Designing a minibinder against a Mor transcription activator domain-containing protein

The target is a Mor transcription activator domain-containing protein, or possibly one domain of it. Its site is mostly helical, with leucines and alanines flanked by charged side chains, and takes in two short loops.

Target sequence: MELSDETLQQIREMAAALLPPAEIAILISLPAGERSYFCDICRNHHHSPIYEAYHQGRLQTKFELRKTVIKLAKAGSPAAEPLADKYMKEQIIND

The starting design is a 65-residue minibinder that meets the site mainly through two helices: MNFDDEELDDDDIEFLELYNLYKQTKKTVATTGDSELEETTDETKSNLTNFFSMYKKYLKILKKQ

Predicted structure:
């Protein structure tokens, strides 16, 4: 399945809004017979430009959310401390 | 807000955690009057508002299907 660069950019924006692949498939006007394959590409086809666009959008939002949690913890929010600590421990473990 | 009546993945859960964190921090600001925490809480509100605006845009298009 090959999609234009304009469509790949739309996928990034929709994924940044946390839309699941099934809803993205509808919004980019894929024929109904192609939507299940599109969803499989988003989840499993690690070298596809479609997989990359979908995960780039979701990662962009994930990083913005995590930065905000850490910023709240540094500003003195007691409620933010456990989440900020969790995210920092995850980074250390993965290094 | 009402994300709890649908199946959610890990990224959706993190978004809900931030929303709940924002609500708790807003209460702390109201109690303490901490201006640095208030400024950061206002930035958090802006980020959440931008996200909800994008999400609502796509929901309207989907309802036309």
């Amino acid at each position: 399945m090959e999609l234009s660069d304009e469509t790949l950019q739309q996928i990034r924006e929709m994924a940044a809004a946390l839309l699941p692949p099934a809803e993205i498939a509808i919004l980019i006007s894929l024929p109904a017979g192609e939507r299940s394959y599109f969803c499989d590409i988003c989840r499993n086809h690690h070298h596809s430009p479609i997989y990359e666009a979908y995960h780039q959008g979701r990662l962009q939002t994930k990083f913005e959310l995590r930065k905000t949690v850490i910023k709240l913890a540094k500003a003195g929010s007691p409620a933010a401390e456990p989440l900020a600590d969790k995210y920092m421990k995850e980074q250390i473990i993965n290094d | 807000m009402n994300f709890d009546d649908e199946e959610l993945d890990d990224d959706d859960i993190e978004f809900l955690e931030l929303y709940n964190l924002y609500k708790q921090t807003k209460k702390t600001v109201a109690t303490t009057g901490d201006s640095e925490l208030e400024e950061t809480t206002d930035e958090t509100k802006s980020n959440l508002t931008n996200f909800f605006s994008m999400y609502k845009k796509y929901l309207k298009i989907l309802k036309k299907q």

Every structure and binding outcome here comes from computation rather than measurement. Each round makes one mutation in the running best binder, beginning with the starting design.

Round 1. Does the threonine 40 to tyrosine variant outperform the running best in binding the target? Result: No, it is predicted to underperform. Thr40, on the binder's second helix, rests against target Lys71, Leu72 and Ala75. With tyrosine, no reliable pose emerges, perhaps because the ring is too large for this spot. Threonine stays.

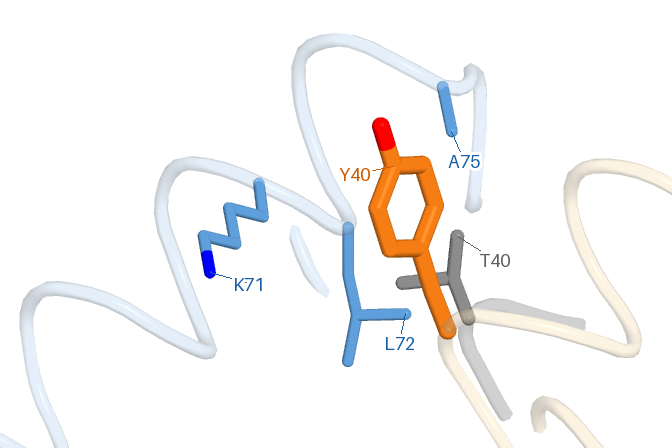
Threonine 40 to tyrosine beside target Lys71, Leu72 and Ala75, with the old side chain gray, the new one orange and target residues blue. In every panel, a dashed line is a polar contact in that particular model; the description keeps to bonds found in a majority of the models.

Round 2. Is binding lost with phenylalanine 51 to aspartate? Result: Yes, predicted binding declines. Phe51, on the binder's second helix, lies against target Ala17 and Leu18. The variant cannot be placed with confidence, but a charge plausibly suits this nonpolar patch poorly. The mutation is dropped.

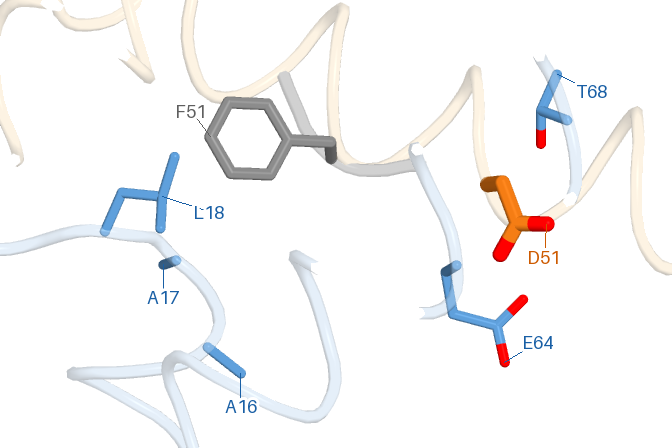
Phenylalanine 51 to aspartate, laid onto the earlier pose, near target Ala16, Ala17, Leu18, Glu64 and Thr68.

Round 3. How would threonine 40 to valine change the binder's engagement with the target? Result: It strengthens modelled engagement. Valine touches the same target residues, Lys71, Leu72 and Ala75. It replaces a hydroxyl with a methyl at nearly the same size, which probably better matches their hydrocarbon surfaces. This variant becomes the running best.

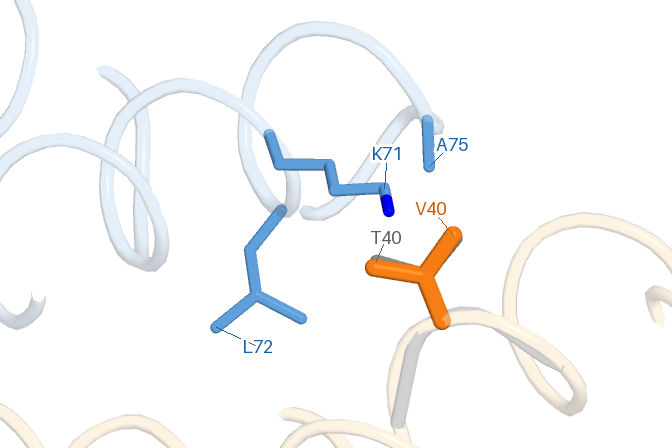
Threonine 40 to valine beside target Lys71, Leu72 and Ala75.

Round 4. What does threonine 28 to leucine do to complex formation? Result: Complex formation is predicted to be strongly disfavoured. Thr28, on the binder's first helix, only grazes target Pro78, and the variant has no dependable pose. So faint a contact does not explain the large loss. Threonine stays.

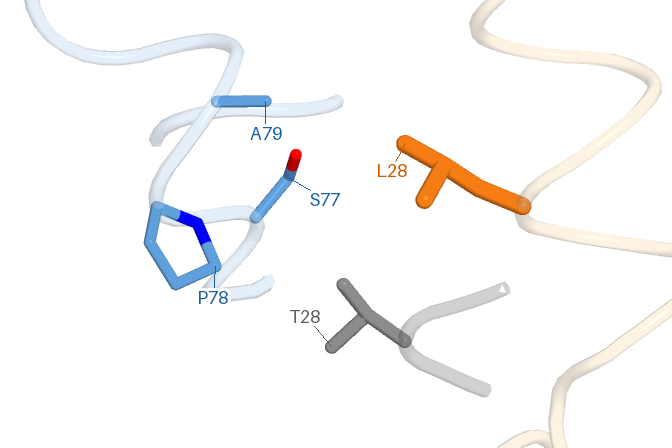
Threonine 28 to leucine, laid onto the earlier pose, near target Ser77, Pro78 and Ala79.

Round 5. Does the phenylalanine 51 to isoleucine variant bind better than the running best? Result: Yes, it is predicted to do far better. The ring's packing against target Ala17 and Leu18 gives way to light contacts with target Ala16, Leu18, Thr61 and Leu65. Elsewhere, binder Glu14 reaches target Lys62, and binder Asn47 gains a hydrogen bond to target Thr68. A smaller, still nonpolar side chain may let the helices settle better. Isoleucine is carried forward.

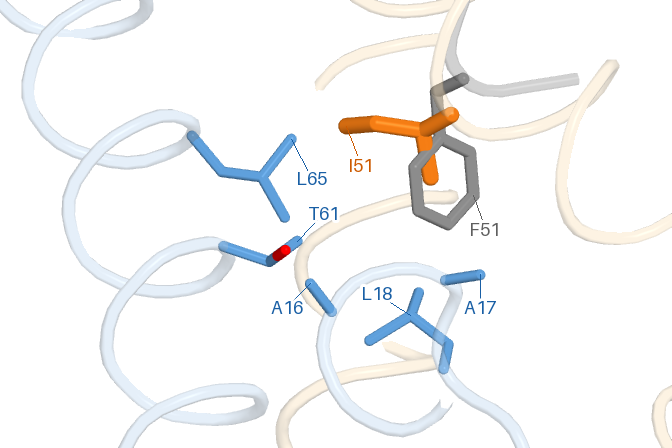
Phenylalanine 51 to isoleucine among target Ala16, Ala17, Leu18, Thr61 and Leu65.

Round 6. Is binding lost with methionine 1 to histidine? Result: Yes, computed binding declines. Neither residue, in the binder's opening loop, holds a steady contact with the target, so the contacts offer no clear explanation. Methionine stays.

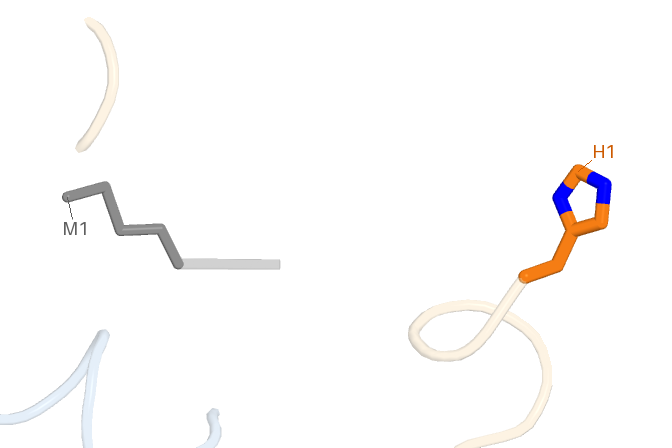
Methionine 1 to histidine, with the old binder laid onto the new pose and no target residue close enough to draw.

Round 7. How would asparagine 47 to valine affect engagement? Result: It is expected to strengthen engagement. Asn47, on the binder's second helix, hydrogen-bonds to target Thr68, whereas valine leans on target Glu64. The hydrogen bond may be worth less than the cost of stripping water from the amide. Valine joins the running best.

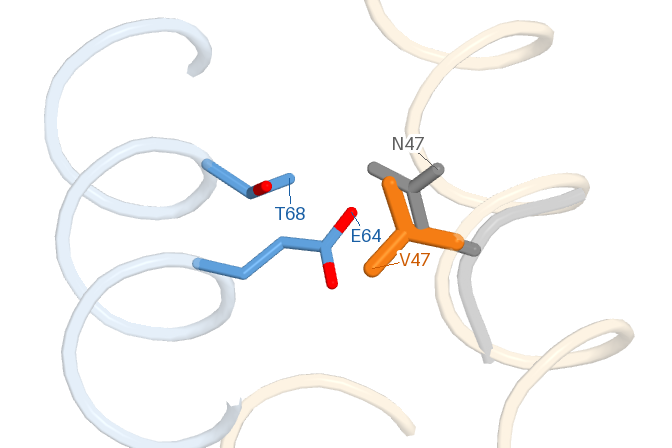
Asparagine 47 to valine beside target Glu64 and Thr68.

Round 8. How does complex formation respond to leucine 18 to glutamine? Result: It is predicted to be strongly disfavoured. The binder's Leu18, on its first helix, nestles against target Leu65, Thr68 and Val69. Glutamine still touches Leu65 and Val69, and hydrogen-bonds to target Tyr87 and the Leu65 backbone. These bonds apparently fail to repay burying a polar group. Binder Glu14 also moves near the like-charged target Glu90. Leucine stays.

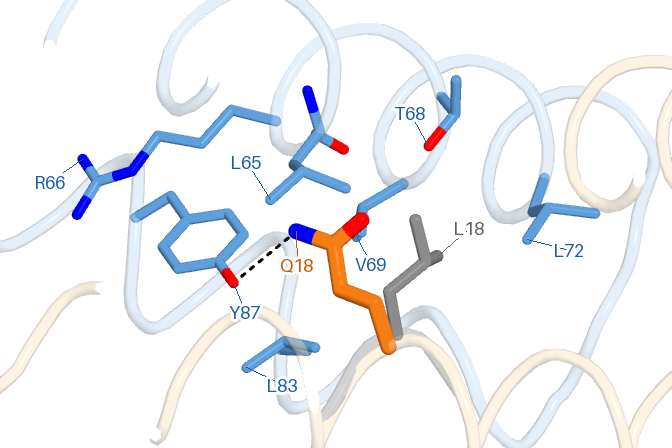
Leucine 18 to glutamine among target Leu65, Thr68, Val69, Tyr87 and their neighbours.

Round 9. Does the threonine 44 to methionine variant outperform the running best? Result: No, its predicted binding is far worse. Thr44, on the binder's second helix, contacts target Thr68 and Leu72, while methionine keeps only Thr68. Binder Glu17 also loses target Leu83 and Tyr87, and binder Leu18 loses target Thr68, suggesting that the longer side chain disturbs the neighbouring helix's fit. The mutation is dropped.

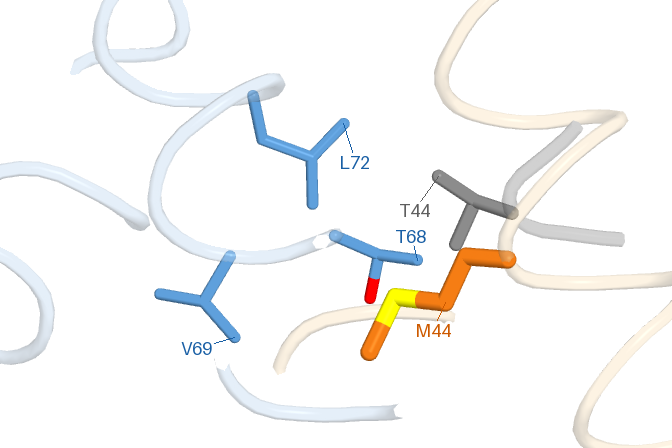
Threonine 44 to methionine beside target Thr68, Val69 and Leu72.

Round 10. Is binding lost with tyrosine 58 to methionine? Result: Yes, modelled binding declines sharply. Tyr58, late in the binder's second helix, spans target Met14, Ala17, Leu19 and Leu27. Methionine keeps the first three but misses Leu27, and probably covers this patch less well than a broad, rigid ring. Tyrosine stays.

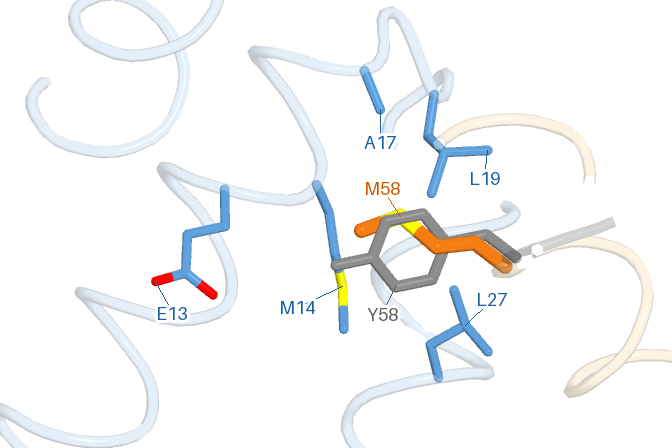
Tyrosine 58 to methionine among target Glu13, Met14, Ala17, Leu19 and Leu27.

Round 11. How would valine 40 to alanine change engagement? Result: It leaves predicted engagement about the same. Alanine merely brushes target Lys71, Leu72 and Ala75, where valine sits snugly, and binder Leu37 loses target Gly76. Read alongside the threonine and tyrosine variants, this suggests that being small and nonpolar matters more here than close packing. The running best keeps valine.

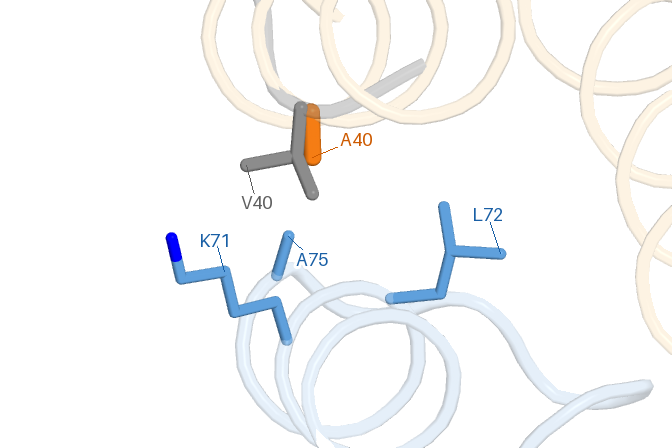
Valine 40 to alanine beside target Lys71, Leu72 and Ala75.

Round 12. What does leucine 18 to histidine do to complex formation? Result: Complex formation is predicted to be heavily disfavoured. Histidine meets target Leu65, Val69 and Tyr87 and hydrogen-bonds to the Leu65 backbone, but gives up target Thr68. Binder Phe15 also loses target Leu65. As with glutamine, a polar group seems a poor substitute for leucine in these greasy surroundings. Leucine stays.

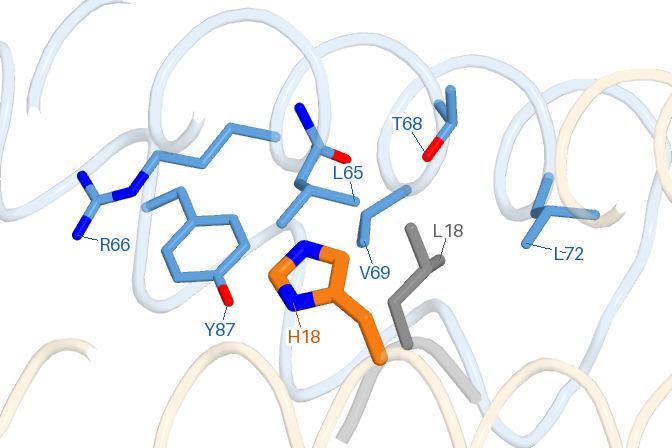
Leucine 18 to histidine among target Leu65, Thr68, Val69, Tyr87 and their neighbours.

Round 13. Does the phenylalanine 15 to serine variant surpass the running best? Result: No, it is expected to bind far worse. Phe15, on the binder's first helix, bridges target Leu18 and Leu65. Serine reaches only Leu65, probably leaving much of that nonpolar surface uncovered. The mutation is dropped.

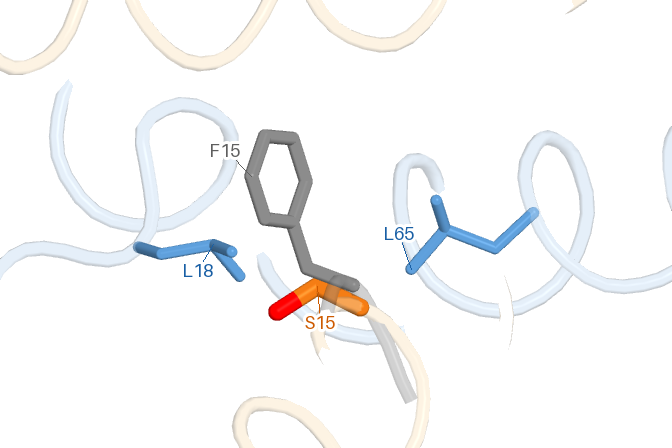
Phenylalanine 15 to serine beside target Leu18 and Leu65.

Round 14. Is binding lost with threonine 25 to serine? Result: No, predicted binding is roughly preserved. Thr25, on the binder's first helix, touches and hydrogen-bonds to target Ser77, while serine only skims target Leu72. That hydrogen bond appears dispensable, though a new contact between binder Glu36 and target Ala75 may compensate. The running best keeps threonine.

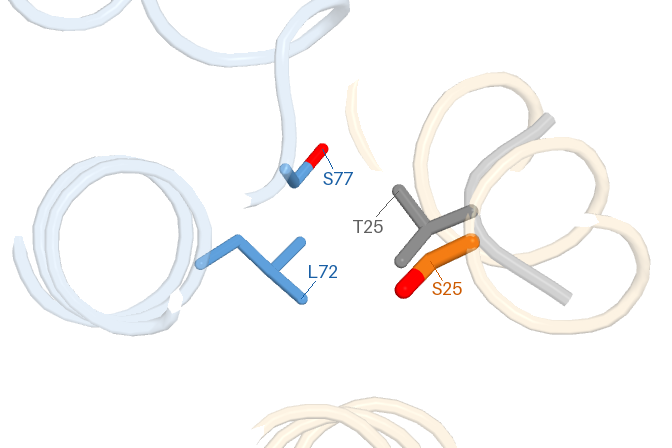
Threonine 25 to serine near target Leu72 and Ser77.

Round 15. How would glutamate 14 to phenylalanine alter engagement? Result: It greatly weakens computed engagement. Glu14, on the binder's first helix, forms a salt bridge with target Arg66 and touches target Lys62 and Tyr87. The ring contacts target Leu65, Arg66, Val69 and Tyr87, while binder Leu18 loses Val69. The new packing apparently cannot make up for the lost charge pair and disturbed leucine. Glutamate stays.

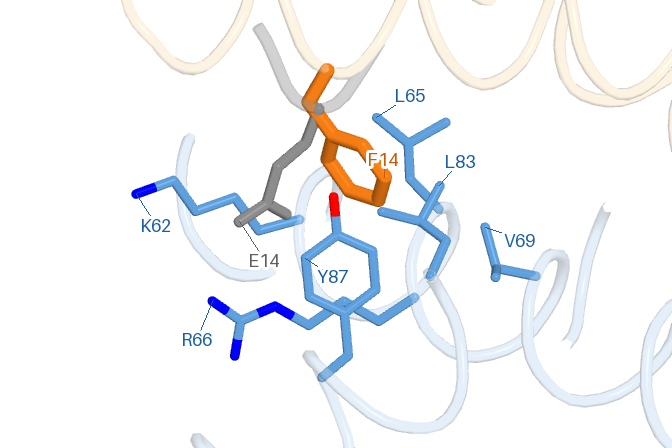
Glutamate 14 to phenylalanine among target Lys62, Leu65, Arg66, Val69, Leu83 and Tyr87.

Round 16. How does complex formation respond to aspartate 12 to glutamine? Result: It is predicted to be favoured. Early in the binder's first helix, a salt bridge to target Arg58 gives way to a hydrogen bond with the backbone of target Leu18. Binder Asp9 and Asp11 still pair with Arg58, so a third acid may be redundant. Binder Glu14 gains a salt bridge to target Lys62 and binder Phe3 meets target Leu18, although binder Asp5 nears the like-charged target Glu23. Glutamine is kept.

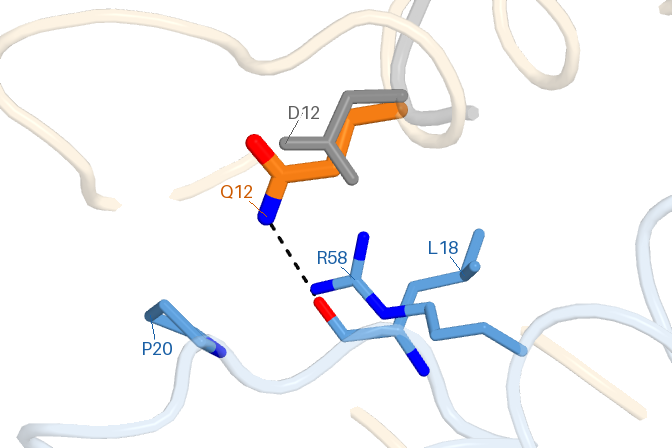
Aspartate 12 to glutamine near target Leu18, Pro20 and Arg58.

The best design overall carries Gln12, Val40, Val47 and Ile51, and is predicted to bind far better than the start: MNFDDEELDDDQIEFLELYNLYKQTKKTVATTGDSELEEVTDETKSVLTNIFSMYKKYLKILKKQ

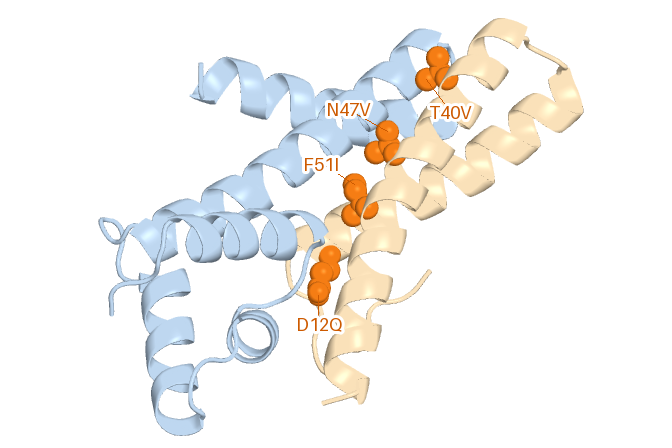
The final complex, with the target pale blue, the binder pale orange and side chains that differ from the start as orange spheres.

Against this target, the predictions favour a nonpolar core. Binder Phe15 and Leu18 cover the area around target Leu65, Ile51 sits between target Leu18 and Leu65, and the ring of Tyr58 spans the patch from target Met14 to Leu27. Along the target helix from Glu64 to Ala75, they favour compact binder side chains: valine or alanine at 40, threonine at 44 and valine at 47.

At the rim, the favoured design pairs binder Glu14 with target Lys62 and Arg66 and has a neutral glutamine at 12. Binder Asp9 and Asp11 pair with target Arg58, though neither is tested by mutation.

The predictions disfavour polar replacements at binder positions 15, 18 and 51, even when new hydrogen bonds form, as they do at 18. They also argue against bulky residues at 28, 40 and 44, and against giving up the acid at 14 or the ring at 58.